Designing a minibinder against aspartyl-tRNA amidotransferase

The target is aspartyl-tRNA amidotransferase from the Patescibacteria group.

Target sequence: MSLAEQINQDFLVAFKSKNSDVVAVLRMLKSSLTNKEIEKKLPKSEALSDDDVIAIIKSEIKKRKDSYTSYTEANRNDLAEKEEQEIKILEKYLPEQMSDDQIKDIVLQVVTETGASSPADFGKVMGAVMAQTKNQADGQLVSSLVKAVLAK

Starting binder sequence: GSKNYSKAYIEREIEEAAEDLISVMPEDPEDLSDDAKNEIASDIAEYFVKEGIITEEQKEEYKAVALAAILRQIEILAEEKRRNQ

This is the structural model for those sequences.
Amino acid sequence: MSLAEQINQDFLVAFKSKNSDVVAVLRMLKSSLTNKEIEKKLPKSEALSDDDVIAIIKSEIKKRKDSYTSYTEANRNDLAEKEEQEIKILEKYLPEQMSDDQIKDIVLQVVTETGASSPADFGKVMGAVMAQTKNQADGQLVSSLVKAVLAK
Amino acid sequence: GSKNYSKAYIEREIEEAAEDLISVMPEDPEDLSDDAKNEIASDIAEYFVKEGIITEEQKEEYKAVALAAILRQIEILAEEKRRNQ
């Protein structure tokens, strides 16, 4: 079952259970998926790839993390809590994330395999690490680790 | 809290909610009983009350709008099935 199908199934369950907070988040997510389908000109019978769905979910989570920080800094913990609840709903659909140590090991392995030795090699190393870690690693963390390794 | 939403905005939201539900139902929507369609319409109106988009006093008016939206979505899916056969 694709991730898009899982989201549709969960939406129906949440609606029948009258879980309106989950319904609202999943309706927003389904709208974002539909917009992406239109952008990619997918036929109506074709679902988005899991990779596309995960990218959309990560974008929606990032927006909510930014809002969470803003609300916390403004002492609006009521609004920050709502953002946190929505992040938890969305995180359900993400694959298990790699630990910092797992990412570091991959960075060191790629640097060795490519013969990278200087900051000029950043793009080559970054591309290879992102292809290997895919949806299981934060891109900003990977970037900072690659920069740190190549600066030595 | 409740905001003063336009009738056109509310009707568009109801249409989208009906599409979201009807498009993902496991059974053939054409096989839904009248009682099931009315229950879904009531649930859609109640959802928008909980979201603060309509008031409790507006619930019955927009329940009727939701039922009409459900019937339109069922016909759209039935027509799409006939074209794809």

All structures here, and all verdicts on whether binding rises, falls or holds, are computed rather than measured.

1. In the starting binder, Val24 rests against the target's Asn8, while Glu16 grazes target Arg27 and Lys50 grazes target Lys18 and Ser20. How is recognition affected by glycine in place of Glu16, methionine in place of Val24 and glutamine in place of Lys50? It is predicted to suffer badly, so the starting design remains the parent sequence, on which the next mutant is built. No reliable bound arrangement emerges, leaving no contacts to interpret. Glycine may destabilise the binder's first helix, but no single mutation can be blamed.

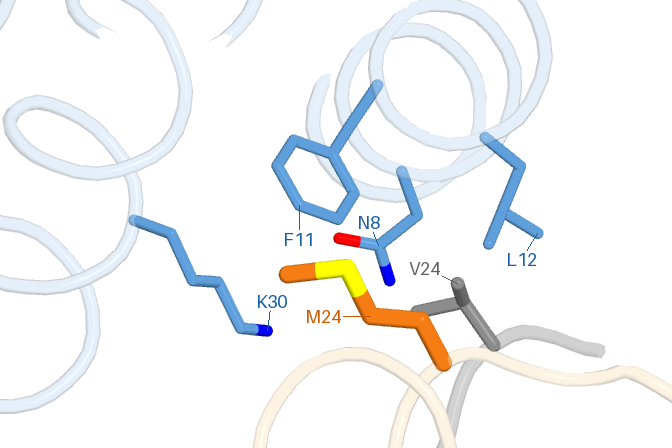
Methionine in place of Val24 near target Asn8, Phe11, Leu12 and Lys30, with the old side chain gray, the new one orange and the target's residues blue. Only one of the repeated predictions is pictured each time, with dashes for its possible hydrogen bonds; the text counts only contacts that most of the models share.

2. The binder's Tyr47, on its second helix, lies against target Ser20, Val23 and Arg27, while its Glu16 and Lys50 hardly reach the target. Gain, loss or no change from methionine in place of Glu16, phenylalanine in place of Tyr47 and histidine in place of Lys50? A large predicted gain, and this mutant becomes the parent sequence. Phe47 nestles among target Phe15, Lys18, Ser20 and Val23, His50 leans on target Lys18, and Met16 makes no lasting contact. Binder Met25 also meets target Leu12, and binder Glu51 hydrogen-bonds to target Ser20. Without its hydroxyl, the ring at 47 may better suit the nonpolar patch, though that mutation is not tested alone.

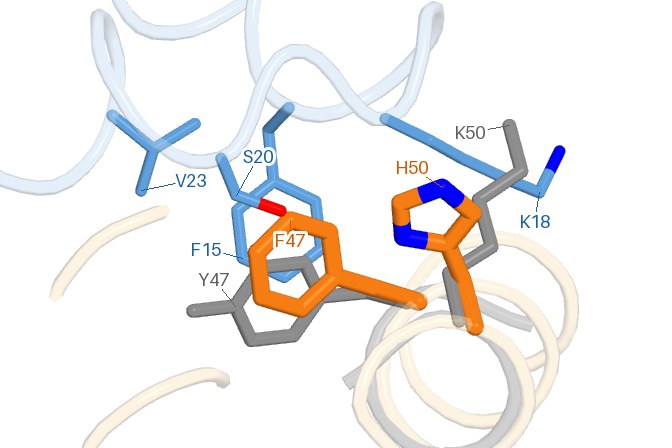
Phenylalanine in place of Tyr47 and histidine in place of Lys50 near target Phe15, Lys18, Ser20 and Val23, with the old binder overlaid on the new pose.

3. The binder's Leu21 touches target Phe11 and Phe15, its Val24 touches target Asn8, Phe11 and Lys30, and its Glu39 skims target Lys16. Can I order methionine in place of Leu21, threonine in place of Val24 and tryptophan in place of Glu39 without losing binding? No, predicted binding drops sharply. Met21 trades target Phe11 for Leu12, as does Thr24, which also hydrogen-bonds to target Lys30. Trp39 lies on target Lys16. Poorer coverage of Phe11 is a plausible cause, though the mutations cannot be separated.

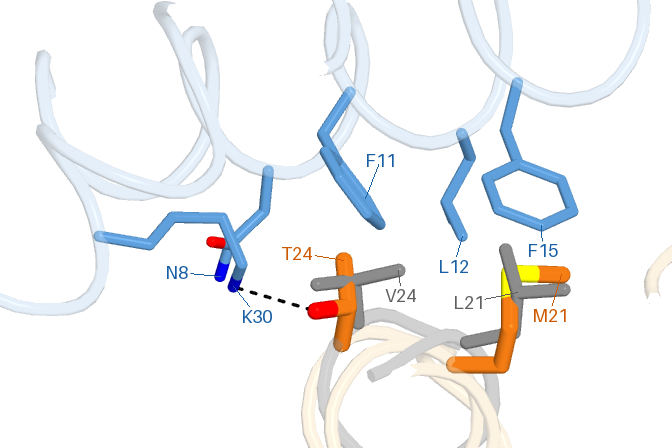
Threonine in place of Val24 and methionine in place of Leu21, near target Asn8, Phe11, Leu12, Phe15 and Lys30.

4. Met25, in a binder loop, rests on target Leu12. Should I worry that leucine in place of Met25 might wreck binding? No, it is predicted to leave binding about where it was, and the parent sequence keeps methionine. Leucine makes the same contact, suggesting that either aliphatic side chain can cover this spot.

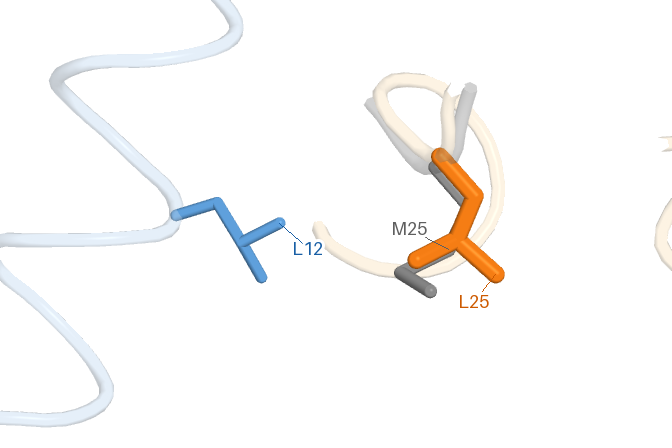
Leucine in place of Met25, beside target Leu12.

5. Asp20, on the binder's first helix, touches target Phe11 and forms a salt bridge with target Arg27. Would asparagine in place of Asp20 strengthen the grip? No, the modelled grip weakens. Asparagine still meets Phe11 but has no charge for the bridge, and binder Val24 slips off target Lys30. Either loss could contribute, so this does not establish that the charge is needed.

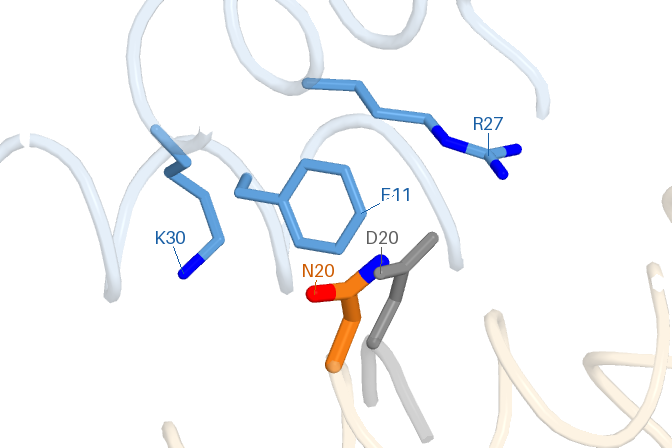
Asparagine in place of Asp20, near target Phe11, Arg27 and Lys30.

6. Ser2 sits in a loop at the start of the binder, with no stable target contact. What does asparagine in place of Ser2 do to recognition? Predicted recognition looks essentially the same, and the mutation is not kept. Asparagine finds no partner either, probably because it lies too far from the interface.

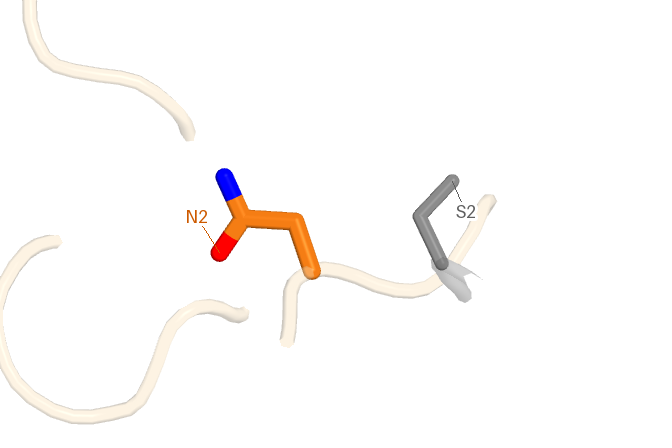
Asparagine in place of Ser2, with the old binder overlaid on the new pose and no target residue near enough to draw.

7. On the binder's second helix, Asp43 brushes target Phe15 and Lys16, Ile44 presses on that Phe15, and Glu46 forms a salt bridge with target Lys18. Gain, loss or no change from glutamate in place of Asp43, valine in place of Ile44 and aspartate in place of Glu46? A predicted loss. Glu43 and Val44 keep the old contacts, but Asp46 scarcely reaches Lys18. The shorter acid may be responsible, although it is not isolated here. Keeping a charge does not guarantee keeping its salt bridge.

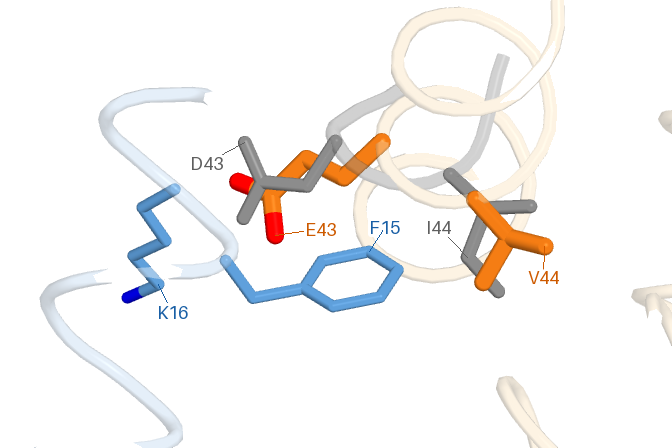
Glutamate in place of Asp43 and valine in place of Ile44, near target Phe15 and Lys16.

8. Binder Ser23 grazes target Lys30, binder Val24 meets target Asn8, Phe11 and Lys30, and binder Phe47 spans target Phe15, Lys18, Ser20 and Val23. Is it safe to order tyrosine in place of both Ser23 and Val24, with isoleucine in place of Phe47? No, binding is expected to fall steeply. Tyr23 finds no steady partner, Tyr24 hydrogen-bonds to target Asn8, and Ile47 keeps only target Phe15 and Val23. The binder shifts, its Asp20 switching from target Arg27 to Lys30 and its Glu46 losing the bridge to target Lys18. Extra bulk at 24 or the missing ring at 47 could be the cause.

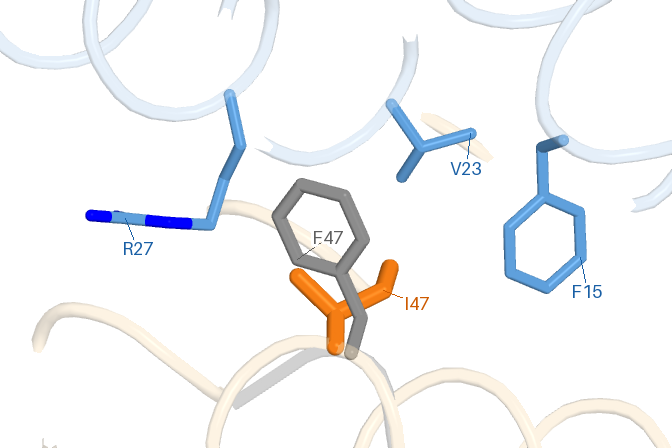
Isoleucine in place of Phe47 near target Phe15, Val23 and Arg27, with the old binder overlaid on the new pose.

9. The binder's His50 leans on target Lys18. Is there reason to worry about lysine in place of His50, which restores the starting residue? Yes, binding is predicted to worsen. Lys50 touches Lys18 and hydrogen-bonds to its backbone, but binder Val24 loses target Phe11 and Lys30. A mostly neutral histidine may be a better neighbour for a positive side chain. This reversal suggests that His50 contributes to the gain in mutant 2.

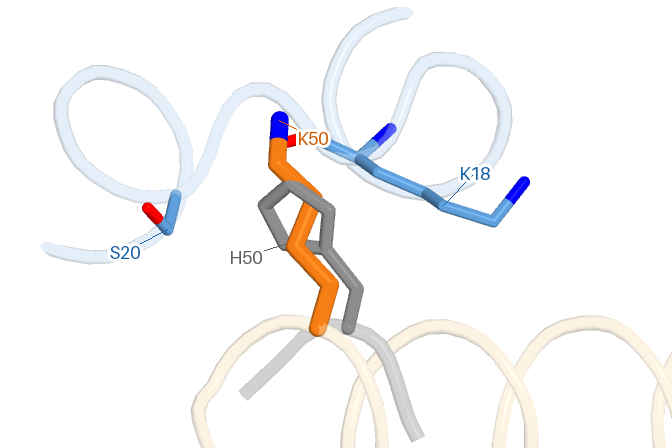
Lysine in place of His50, near target Lys18 and Ser20.

10. The binder's Ala17 touches target Phe15, its Glu46 pairs with target Lys18, and its Glu51 hydrogen-bonds to target Ser20. Would valine in place of Ala17, glutamine in place of Glu46 and asparagine in place of Glu51 tighten the grip? No, the computed grip is far weaker. Val17 and Asn51 preserve the old contacts, but Gln46 only skims Lys18, and binder Val24 and Met25 lose packing. The missing salt bridge may matter, as may a branched valine nudging the first helix, but this mutant cannot tell them apart.

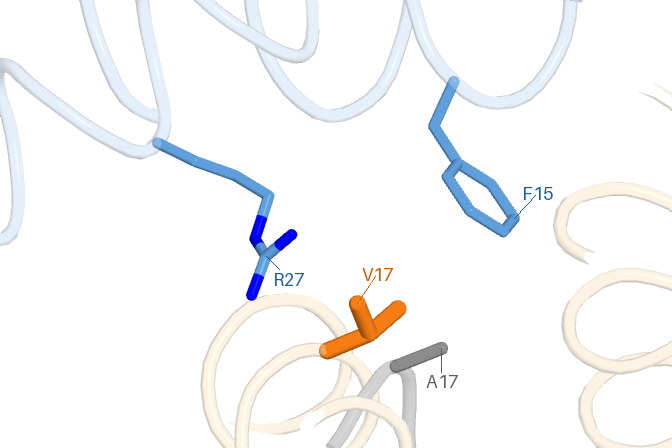
Valine in place of Ala17, near target Phe15 and Arg27.

11. Val24, at the end of the binder's first helix, sits against target Asn8, Phe11 and Lys30. How does serine in place of Val24 affect recognition? Predicted recognition improves, and this mutant becomes the parent sequence. Ser24 fits against target Asn8 and Leu12 and hydrogen-bonds to target Lys30. A small side chain with a hydroxyl seems to suit this partly polar site. Threonine makes the same bond in mutant 3, where its extra methyl group or the accompanying mutations may outweigh the benefit.

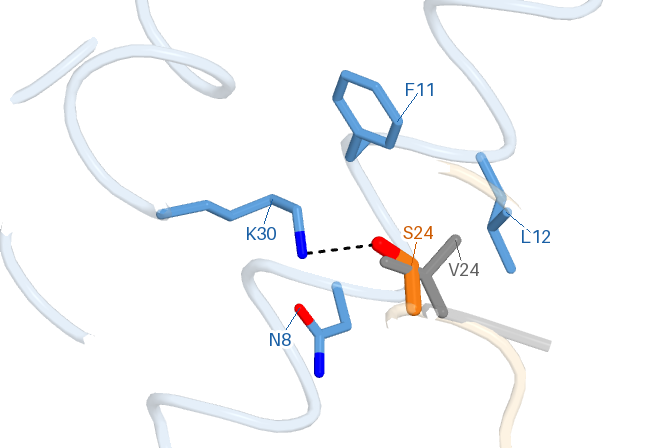
Serine in place of Val24, near target Asn8, Phe11, Leu12 and Lys30.

12. The binder's neighbouring Ser23 only brushes target Asn8 and Lys30. Gain, loss or no change from threonine in place of Ser23? No real change is predicted, so serine stays. Threonine is just as loosely engaged, and its added methyl group apparently finds nothing useful to cover.

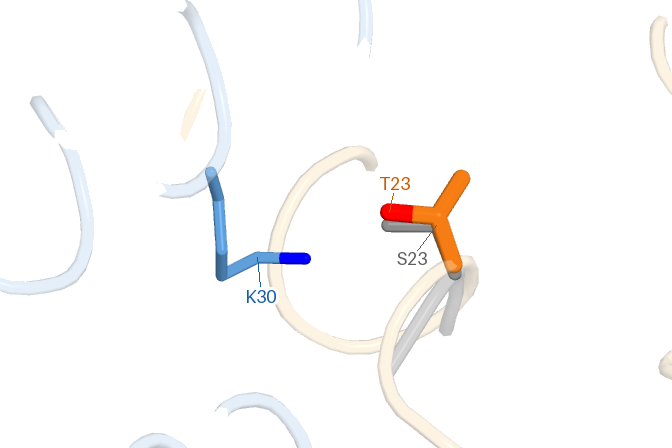
Threonine in place of Ser23, near target Lys30.

13. Ile40, on the binder's second helix, has no lasting contact with the target. Can I order leucine in place of Ile40 without sacrificing binding? Yes, binding is expected to hold steady, though the parent sequence stays as it is. Leucine also stays clear of the target and presumably fills a similar space in the binder.

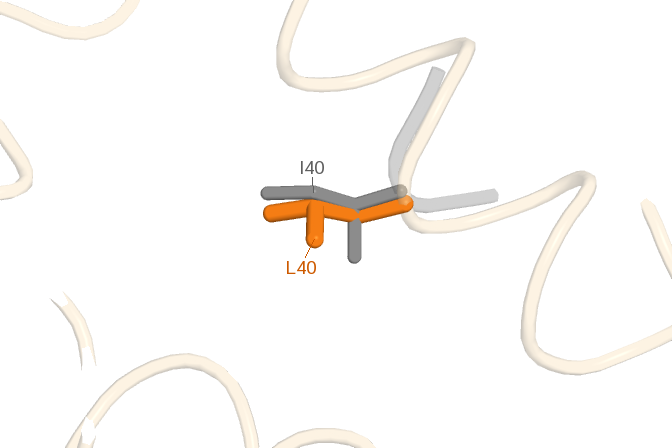
Leucine in place of Ile40, with no target residue near enough to draw.

14. Binder Ser24 touches target Asn8 and Leu12 and hydrogen-bonds to target Lys30. Should I be worried about arginine in place of Ser24? Yes, binding is predicted to worsen greatly. Arginine reaches target Leu33, hydrogen-bonds to target Thr34 and the Lys30 backbone, and forms a salt bridge with target Glu37. However, it brings positive charge close to Lys30, and neither it nor binder Met25 now covers target Leu12. Repulsion and bulk probably outweigh the new bonds.

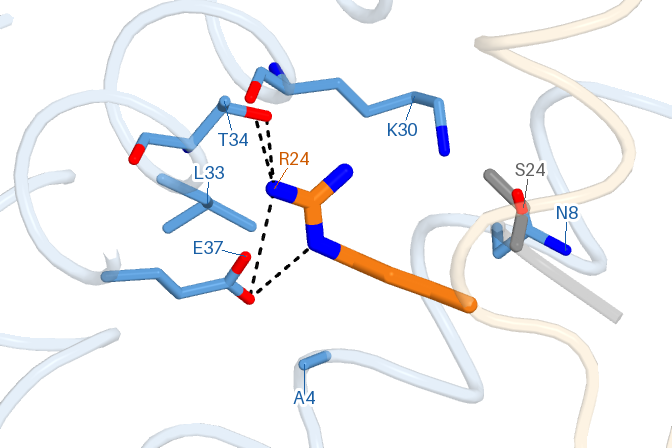
Arginine in place of Ser24 near target Asn8, Lys30, Leu33, Thr34 and Glu37, with the old binder overlaid on the new pose.

15. The parent sequence still has Ser24 among target Asn8, Leu12 and Lys30. Would leucine in place of Ser24 strengthen the binder's hold? No, the modelled hold is much weaker. Leucine touches Asn8 and Leu12 but cannot make the hydrogen bond to Lys30. Binder Leu21 also loses target Phe11, and binder Glu39 loses a salt bridge with target Lys16. Even uncharged bulk appears to unsettle the interface here.

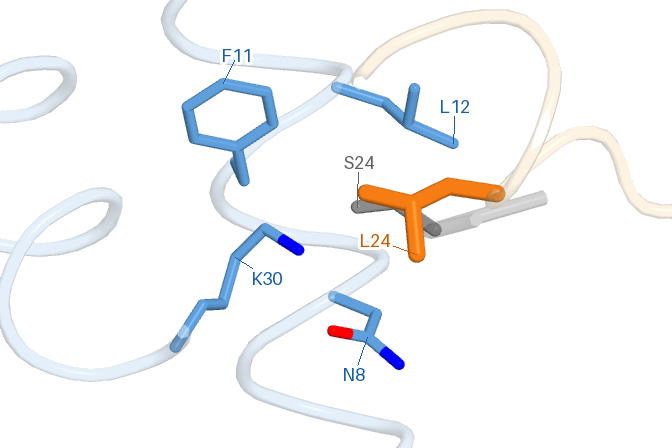
Leucine in place of Ser24, near target Asn8, Phe11, Leu12 and Lys30.

16. Binder Glu46 pairs its negative charge with target Lys18. What happens to recognition with tyrosine in place of Glu46? It suffers severely in the prediction. Tyrosine merely grazes target Ser20, and the binder shifts. Some contacts form elsewhere, but binder Ala17 leaves target Phe15, and binder Asp20 leaves target Phe11 and Arg27. Together with the aspartate and glutamine mutants, this suggests that position 46 needs both the charge and the reach of glutamate.

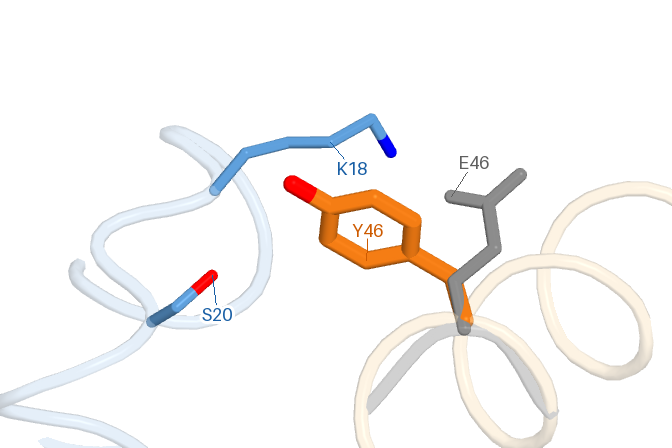
Tyrosine in place of Glu46 near target Lys18 and Ser20, with the old binder overlaid on the new pose.

17. Val49, on the binder's second helix, makes no consistent target contact. Gain, loss or no change from isoleucine in place of Val49? Essentially no change in computed binding, and valine is retained. Isoleucine does not engage the target either, which probably explains the indifference.

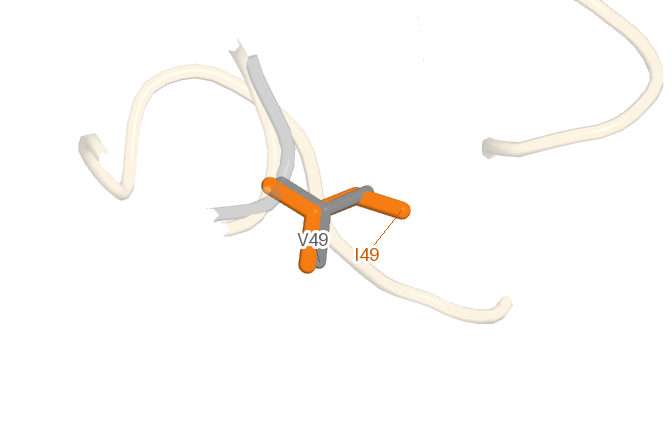
Isoleucine in place of Val49, with no target residue near enough to draw.

18. Binder Asp20 still touches target Phe11 and pairs with target Arg27. Can I order serine in place of Asp20 and keep binding? Yes, predicted binding holds about steady, although the mutation is not carried forward. Serine keeps the Phe11 contact without the salt bridge, so the bridge looks dispensable in this parent sequence. The loss with asparagine may instead reflect its shape, or the valine then at binder position 24. The contacts do not settle which.

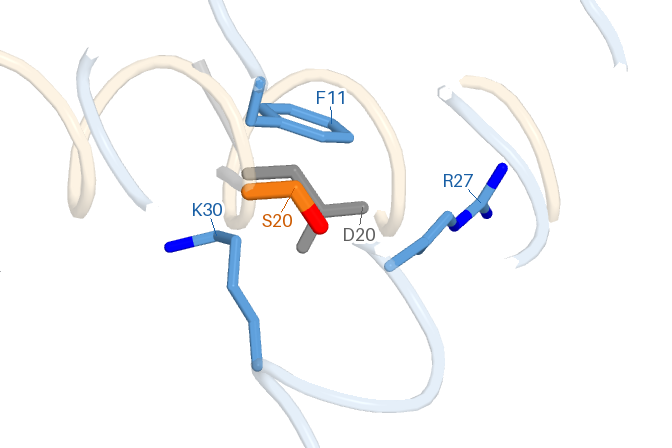
Serine in place of Asp20, near target Phe11, Arg27 and Lys30.

19. The binder's Ser24 hydrogen-bonds to target Lys30, its Met25 covers target Leu12, and its His50 rests on target Lys18. Should I worry about threonine in place of Ser24, phenylalanine in place of Met25 and tryptophan in place of His50? Yes, binding is predicted to be far worse. Thr24 touches target Asn8 and Leu12, but the bond to Lys30 passes to binder Ser23, and Phe25 has no stable contact. Trp50 adds hydrogen bonds to target Ser20 and the Lys18 backbone. Disruption around binder positions 24 and 25 may outweigh those additions, though no mutation is isolated.

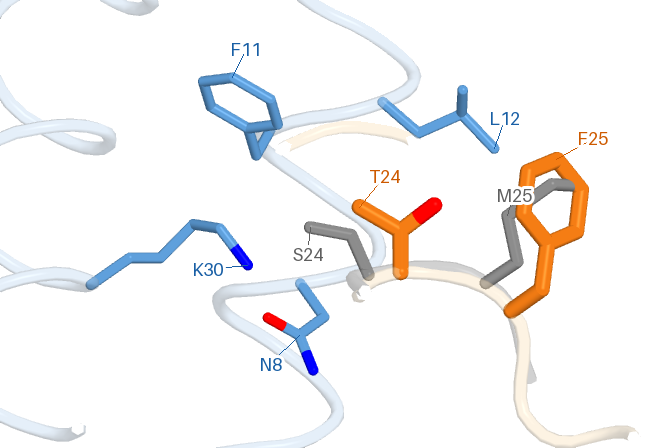
Threonine in place of Ser24 and phenylalanine in place of Met25, near target Asn8, Phe11, Leu12 and Lys30.

The best design overall is mutant 11, which has a confidently modelled interface and is predicted to bind far better than the start. It carries methionine in place of Glu16, serine in place of Val24, phenylalanine in place of Tyr47 and histidine in place of Lys50.

Final binder sequence: GSKNYSKAYIEREIEMAAEDLISSMPEDPEDLSDDAKNEIASDIAEFFVHEGIITEEQKEEYKAVALAAILRQIEILAEEKRRNQ

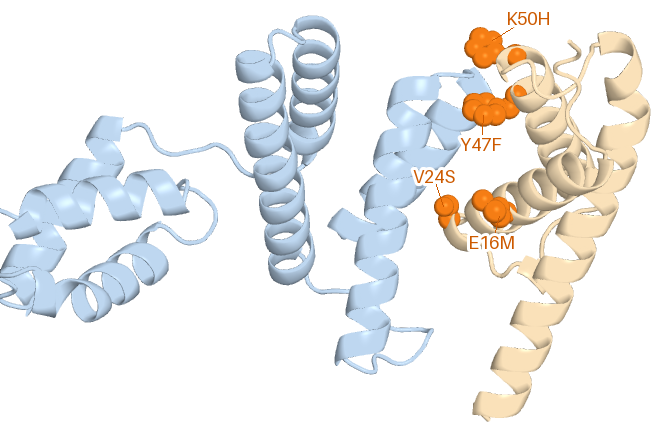
The whole final complex, with the target pale blue, the binder pale orange and the side chains that differ from the start as orange spheres.

The predictions favor a binder that covers the target's Phe11, Leu12, Phe15 and Val23 with nonpolar side chains, here Ala17, Leu21, Met25, Ile44 and Phe47. Leucine serves about as well at 25, and the evidence for phenylalanine at 47 comes only from combined mutations. Around this patch, they favor partners suited to the target's lysines: a small, hydrogen-bonding serine at binder position 24 for Lys30, and glutamate at 46 with histidine at 50 for Lys18. The binder's Glu39 and Asp43 also pair with target Lys16, and its Glu51 bonds to target Ser20, though none of these is tested alone.

Binder position 20 accepts aspartate or serine, and conservative mutations at 2, 23, 40 and 49 make little predicted difference. The changes the predictions advise against are asparagine at 20, lysine at 50 and, most strongly, a bulky side chain at 24 or a residue at 46 that gives up the salt bridge to the target's Lys18.